Antibody variants against the Ribonuclease 3 DRBM domain

The target is the DRBM domain of Ribonuclease 3 from Pseudothermotoga lettingae: DYKTSLQEITQARYRKLPEYVLVNEKGPSHMKKFTVELRLSGKLIAVGEGPSIKEAEKEAARRAIEKLKG

The starting antibody Fv, numbered sequentially along each chain, is: VH: EVQLVESGGGLVQPGRSLRLSCTASGFTFSSYLMSWVRQAPGKGLEWVAEINAQKLNSHTEYAESVKGRFTISRDDSKSIVYLQMNSLRTEDTALYYCTRENEFFIPSYGIAGNAMDVWGKGTTVTVSS VL: DIQMTQSPSSVSASVGDRVTITCRASQSITIYLNWYQQKPGKAPKLLIYAASNLHSGVPSRFSGSGSGTDFTLTISSLQPEDFASYFCQQDDVTTITFGGGTKVEME

Folding the sequences together gives this model.
């Protein structure tokens, strides 16, 4: 799970927890797209989108892992 | 127009304290991450501290060289960021710049970074016996 | 902390020359590198953010490239106003470090 893996990385490296912030949702109710910002100590690290908040968070976490391992 | 004006610098003896102020105008101060960067005479740039927006819990970070001695704070009602400098040392002698950090989002990568897009003219701190 | 090694420390050049400045990070910072210009007696100003993106108002003769650990700032045809010091800066999450600077001076 990307969210769990990210938390382990940020705790080990920075002793900080990721924060997920829903910043947008759009589209008709059966085709909603959610946008989530992932921040560490208030600094924006990655943005994810998905058909649910949970999927948007997972995508943001995946992108953040790529950035931090990169 | 966007402007940052620092004040409060001066000559102080080692071990003493000094408080710098940076007054912001021309932008929504409360929405921005603010930083202090210093430059010793004839030397390069050294980041000192940063403080994020109040809605982001005013998270602070400090350079290791000043941790425990310096405190950054902000007063959004007055659009001022402060740097309280305690236990000053001769190696703290520098021109101190106030900076605004802006978030730059790169959509194709889905990631973001910060850069210091506004700088003040600086205020000089001299620590000498 | 991530160390930034900037080279050369100085370069002598003439108007019209192509000038290349390099910056190396001690570990990968992906594209989170900014470039600043500082003229004598003035505050720094932002030139390039996220390795290759020109800040508003910066002339197109400036360009940036690189990712990972190795980054380059290029001035394609040096102008009189470009004699200045240039600094790279990493912004990889919690700490910020600057390179040591490169002074571009008239030959």
């Amino acid at each position: 799970d990307y969210k769990t893996s990210l938390q382990e990385i940020t705790q080990a490296r920075y002793r900080k927890l990721p924060e997920y912030v829903l910043v947008n949702e759009k589209g008709p109710s059966h085709m909603k797209k959610f946008t989530v910002e992932l921040r560490l100590s208030g600094k924006l690290i990655a943005v994810g989108e998905g058909p649910s908040i949970k999927e948007a968070e997972k995508e943001a976490a995946r992108r953040a892992i790529e950035k931090l391992k990169g | 127009e966007v402007q940052l004006v620092e004040s409060g610098g001066g000559l102080v003896q080692p071990g003493r304290s000094l408080r710098l102020s940076c007054t912001a105008s021309g932008f929504t101060f409360s929405s921005y991450l603010m930083s202090w960067v210093r430059q010793a005479p004839g030397k390069g740039l050294e980041w000192v501290a940063e403080i994020n927006a109040q809605k982001l819990n005013s998270h602070t970070e400090y350079a290791e060289s000043v941790k425990g001695r310096f405190t950054i704070s902000r007063d959004d009602s007055k659009s001022i960021v402060y740097l309280q400098m305690n236990s000053l040392r001769t190696e703290d002698t520098a021109l101190y710049y106030c900076t605004r950090e802006n978030e730059f989002f790169i959509p194709s990568y889905g990631i973001a970074g910060n850069a210091m897009d506004v700088w003040g003219k600086g205020t000089t701190v001299t620590v000498s016996s | 902390d991530i160390q930034m090694t900037q080279s050369p420390s100085s370069v002598s050049a003439s108007v019209g020359d192509r000038v290349t400045i390099t910056c190396r990070a001690s570990q990968s910072i992906t594209i989170y590198l900014n470039w600043y210009q500082q003229k004598p007696g003035k505050a720094p100003k932002l030139l390039i953010y996220a390795a290759s993106n020109l800040h508003s108002g910066v002339p197109s003769r400036f360009s940036g490239s690189g990712s990972g650990t190795d980054f380059t700032l290029t001035i394609s045809s040096l102008q009189p106003e470009d004699f200045a010091s240039y600094f790279c800066q990493q912004d990889d999450v919690t700490t910020i470090t600057f390179g040591g600077g490169t002074k571009v001076e008239m030959e």

All structures and binding effects described here are predicted by computation, and none has been measured.

What does light Y32N do in CDR-L1, where the tyrosine lies against target Lys67 and hydrogen-bonds to it? The variant is predicted to bind more tightly than the start and becomes the parent sequence, the running best on which swaps are made and judged. Asparagine still touches Lys67 but lacks the hydrogen bond, while heavy Ala112 gains a backbone bond with target Ile45. The smaller side chain may let the neighboring loops settle closer.

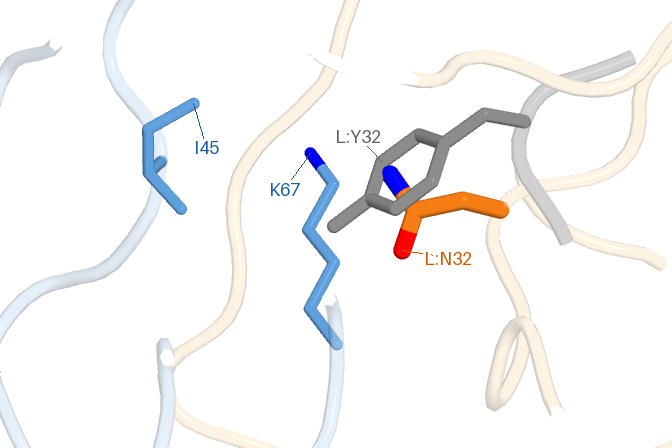
Light Y32N is shown with target Ile45 and Lys67, with the old side chain gray, the new one orange and target residues blue. The close-ups each come from a single predicted structure, whose polar contacts are dashed; the text counts only contacts that most of the models share.

What if heavy N52I and F105L come together, replacing an asparagine bonded to the backbone of target Gly42 and a phenylalanine resting on target Val47? Predicted binding is about the same, so the parent sequence stays. Isoleucine touches Gly42 without a hydrogen bond, and leucine still reaches Val47. A new salt bridge between light Asp91 and target Lys43 may help offset the lost bond.

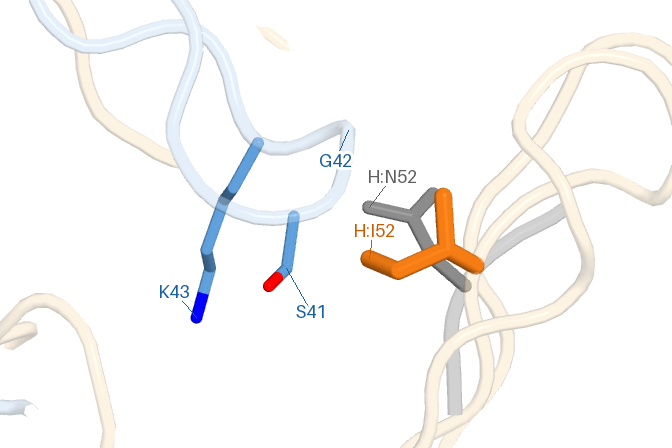
Heavy N52I is shown with target Ser41, Gly42 and Lys43.

How do heavy L33F and light D92T fare, given that the leucine touches target Lys43 and the aspartate hydrogen-bonds to target Tyr14? This variant is predicted to bind worse and is dropped. Phenylalanine stays against Lys43, while threonine trades the Tyr14 bond for a backbone bond to Lys43. Either the missing Tyr14 bond or extra bulk beside the lysine could be responsible.

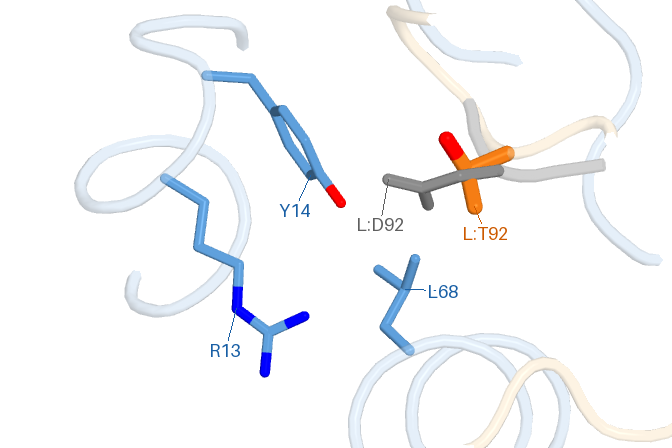
Light D92T is shown with target Arg13, Tyr14 and Leu68.

What comes of heavy L56Y in CDR-H2, where the leucine sits against target Gly42? The antibody is predicted to bind better, and the swap joins the parent sequence. Tyrosine keeps the Gly42 contact and also lies against target Arg39, hydrogen-bonding to it. A ring tipped with a hydroxyl probably suits arginine by offering both a flat surface and a polar partner.

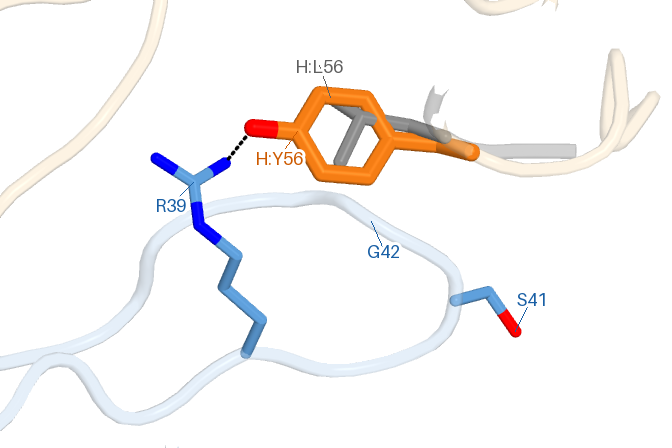
Heavy L56Y is shown with target Arg39, Ser41 and Gly42.

What about heavy F105V and Y109L in CDR-H3, where the phenylalanine contacts target Val47 and the tyrosine only grazes target Arg63? With both swaps the variant is predicted to bind more tightly, so both are kept. The smaller side chains make much the same contacts. Elsewhere, heavy Asn52 bonds to the backbone of target Gly42, and light Asp91 forms a salt bridge with target Lys43. Less bulk may ease the fit, though neither swap can be credited alone.

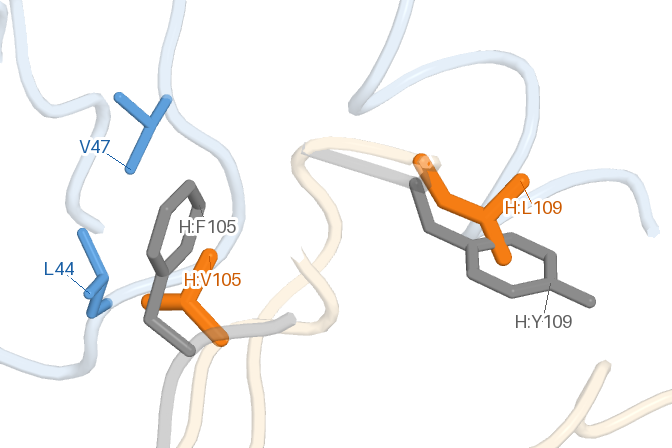
Heavy F105V and Y109L are shown with target Leu44 and Val47.

Heavy His59 hydrogen-bonds to target Lys16 and touches target Ser41, so what does H59P do? Predicted binding hardly moves, and histidine stays. Proline keeps the Ser41 contact but cannot make the Lys16 bond. That bond may contribute little, or a new one from heavy Asn52 to the Ser41 backbone may compensate.

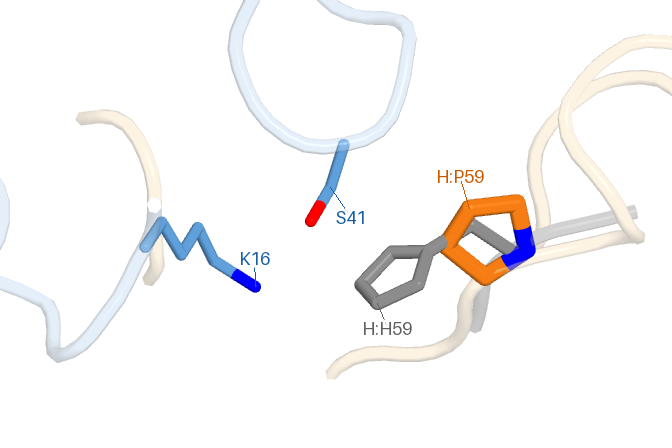
Heavy H59P is shown with target Lys16 and Ser41.

What follows from light V93Q in CDR-L3, where the valine nestles among target Tyr14, Lys16 and Leu40 and its backbone bonds to target Lys43? The variant is predicted to bind far more weakly and is set aside. Glutamine gives up those interactions to lie against target Lys43 and Ile45, and light Asp91 loses its salt bridge. A long polar side chain apparently fits poorly in this compact, largely nonpolar spot.

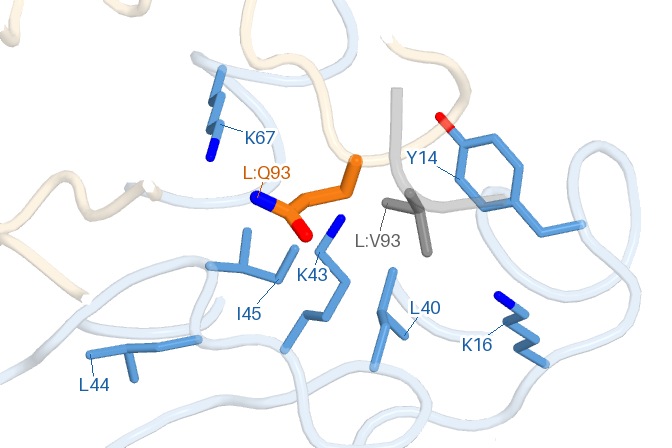
Light V93Q is shown with target Tyr14, Lys16, Leu40, Lys43, Leu44, Ile45 and Lys67.

How does heavy G113I fare, replacing a glycine that just brushes target Leu44 and Lys67? It is predicted to bind better and becomes the parent sequence. Isoleucine itself scarcely reaches Lys67, so its own contacts do not explain the gain. Light Asn32, however, now hydrogen-bonds to both the side chain and backbone of Lys67, suggesting an indirect effect on how the loops sit.

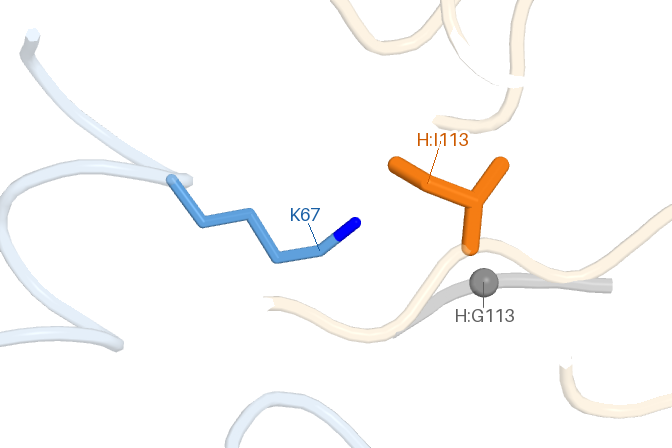
Heavy G113I is shown with target Lys67.

What happens with heavy G110L and light D92K, when the glycine pairs backbones with target Val47 and the aspartate touches and bonds to target Tyr14? The combination is predicted to bind more weakly, and neither swap is kept. Leucine preserves the backbone bond and adds contact with target Val47, Glu49 and Arg63. Lysine loses Tyr14 and brings a positive charge near target Arg13. Repulsion is a plausible cause, although replacing a flexible glycine may also cost something.

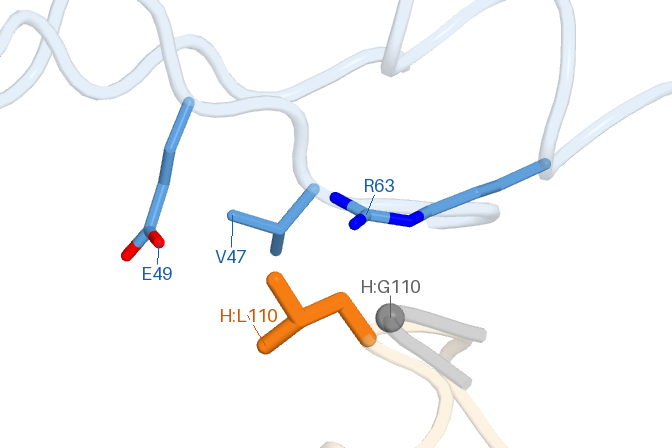
Heavy G110L is shown with target Val47, Glu49 and Arg63.

Heavy Glu103 forms a salt bridge with target Arg39 and touches target Leu44, while heavy Ile111 leans on target Glu66 and Lys67, so what do E103W and I111T do together? This variant is predicted to bind worse, leaving the parent sequence in place. Tryptophan contacts target Lys43 and Leu44, and threonine contacts target Arg63 and Lys67. The lost salt bridge is a likely cost, but the two swaps cannot be separated here.

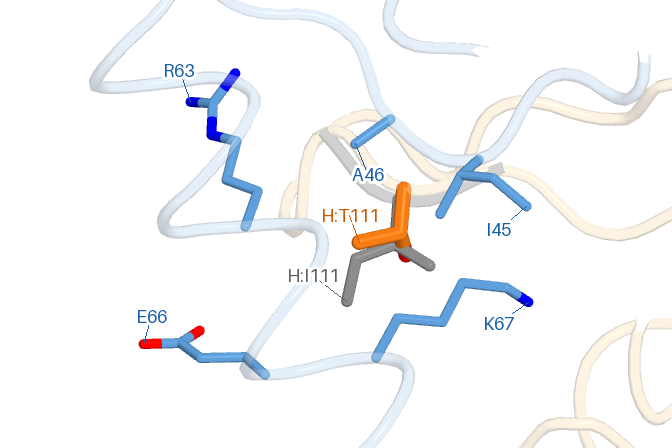
Heavy I111T is shown with target Ile45, Ala46, Arg63, Glu66 and Lys67.

What is the effect of heavy L109I, where the leucine's backbone now hydrogen-bonds to target Arg63? Predicted binding is essentially unchanged, and leucine remains. Isoleucine makes the same bond, which presumably depends little on how the side chain branches.

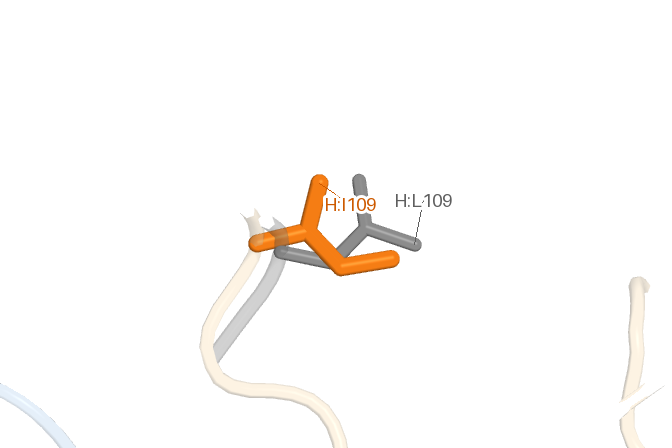
Heavy L109I is shown with no target residue near enough to draw.

What does heavy A112S do, where the alanine lies against target Leu44 and Ile45 and its backbone bonds to target Ile45 and Lys67? The variant is predicted to bind about as well as the parent sequence and is not adopted. Serine preserves all these contacts, so there seems to be room for a small hydroxyl but no reward for it.

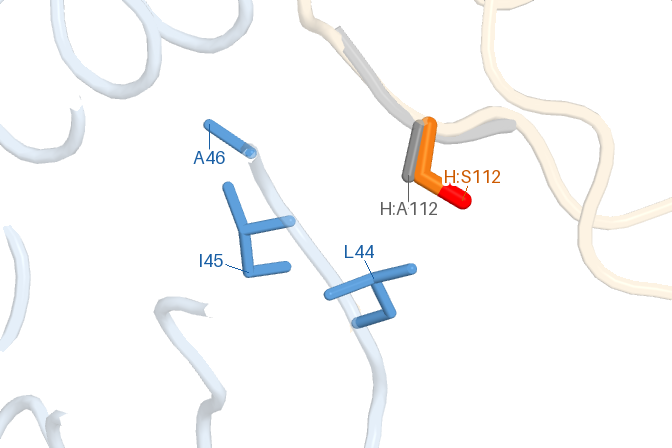
Heavy A112S is shown with target Leu44, Ile45 and Ala46.

How about heavy I111W with light D92E, replacing the isoleucine on target Glu66 and Lys67 and the aspartate bonded to target Tyr14? Predicted binding stays level, so neither swap carries forward. Tryptophan keeps both neighbors and also touches target Arg63, bonding to its backbone, while glutamate holds on to Tyr14. Light Thr30 loses its contacts with target Lys67 and Lys69, which may cancel any gain.

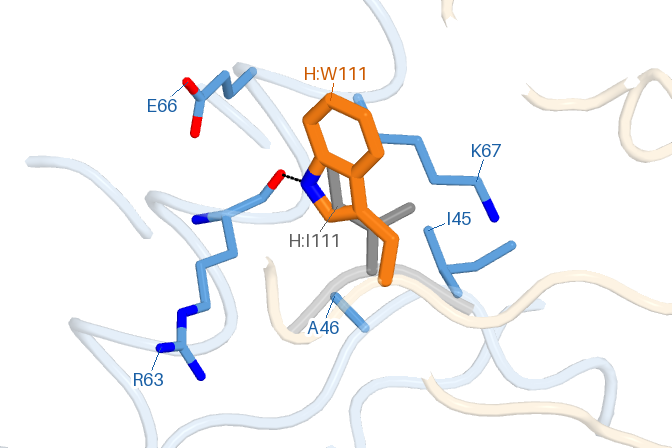
Heavy I111W is shown with target Ile45, Ala46, Arg63, Glu66 and Lys67.

What does light V93T do at the valine seated among target Tyr14, Lys16 and Leu40? The antibody is predicted to bind more weakly, and valine stays. Threonine retains Tyr14, Leu40 and the backbone bond to target Lys43 but loses Lys16, and light Asn32 loses a bond to target Lys67. Threonine is shaped much like valine, so polarity is the likely cost, and the similar shape may explain why it costs less than glutamine.

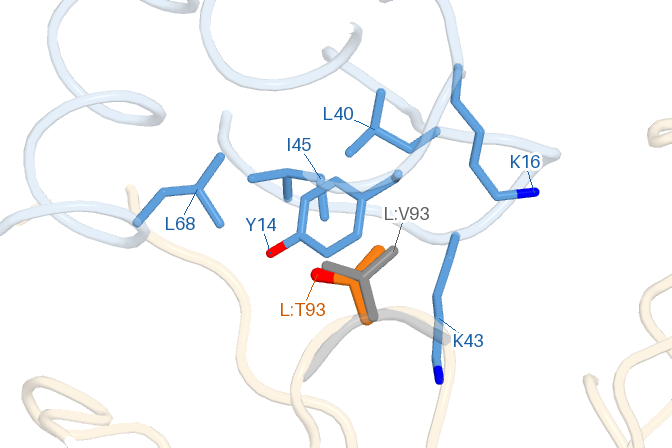
Light V93T is shown with target Tyr14, Lys16, Leu40, Lys43, Ile45 and Leu68.

What comes of heavy A112T, at the alanine lying against target Leu44 and Ile45? This variant is predicted to bind far worse and is discarded. Threonine keeps the alanine's contacts and adds hydrogen bonds to the backbones of both residues, while light Val93 slips off target Lys16. The contacts do not explain so large a drop. Since serine is tolerated, threonine's extra methyl group may crowd the closely paired backbones.

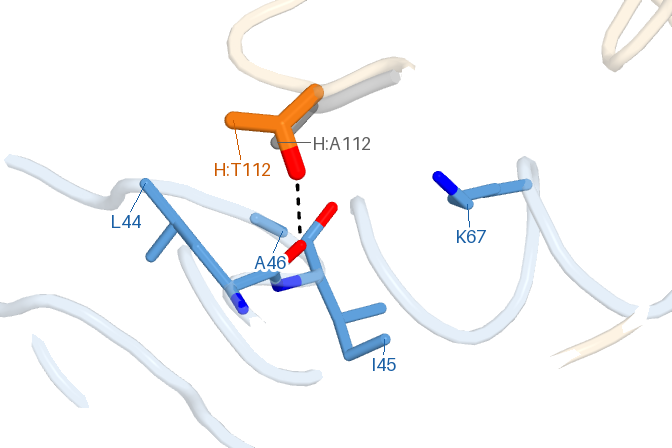
Heavy A112T is shown with target Leu44, Ile45, Ala46 and Lys67.

The best design overall carries light Y32N and heavy L56Y, F105V, Y109L and G113I, and is predicted to bind far more tightly than the start: VH: EVQLVESGGGLVQPGRSLRLSCTASGFTFSSYLMSWVRQAPGKGLEWVAEINAQKYNSHTEYAESVKGRFTISRDDSKSIVYLQMNSLRTEDTALYYCTRENEFVIPSLGIAINAMDVWGKGTTVTVSS VL: DIQMTQSPSSVSASVGDRVTITCRASQSITINLNWYQQKPGKAPKLLIYAASNLHSGVPSRFSGSGSGTDFTLTISSLQPEDFASYFCQQDDVTTITFGGGTKVEME

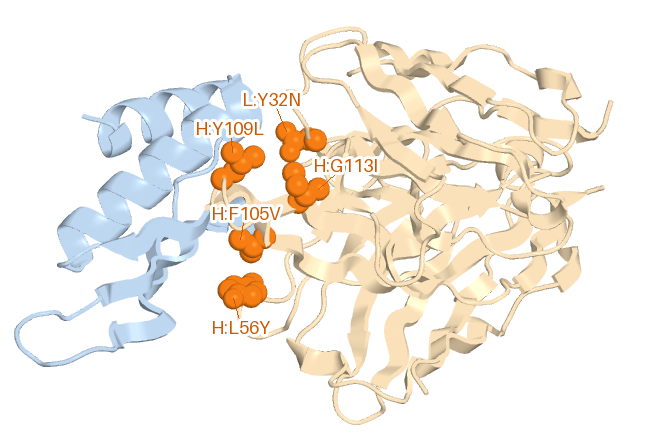
The whole final complex is shown with the target pale blue, the antibody pale orange and side chains that differ from the start as orange spheres.

In this confidently modelled interface, the predictions favor a CDR-H3 that pairs backbones with the target's strand, heavy Gly110 with target Val47 and heavy Ala112 with target Ile45. Heavy position 112 does best small and unbranched, while light position 93 prefers compact, nonpolar valine against target Tyr14, Lys16 and Leu40. Acidic side chains meet the target's positive charges: heavy Glu50 and light Asp91 at Lys43, heavy Glu61 at Lys16, and heavy Glu103 at Arg39. The predictions also favor heavy Tyr56 against target Arg39, light Asn32 at target Lys67, and the aliphatic heavy Val105, Leu109 and Ile113, which may help mainly by shaping the loop.

They argue most clearly against threonine at heavy 112 and polar side chains at light 93. More tentatively, because the evidence comes from paired swaps, they favor keeping acids at heavy 103 and light 92 and avoiding a positive charge near target Arg13.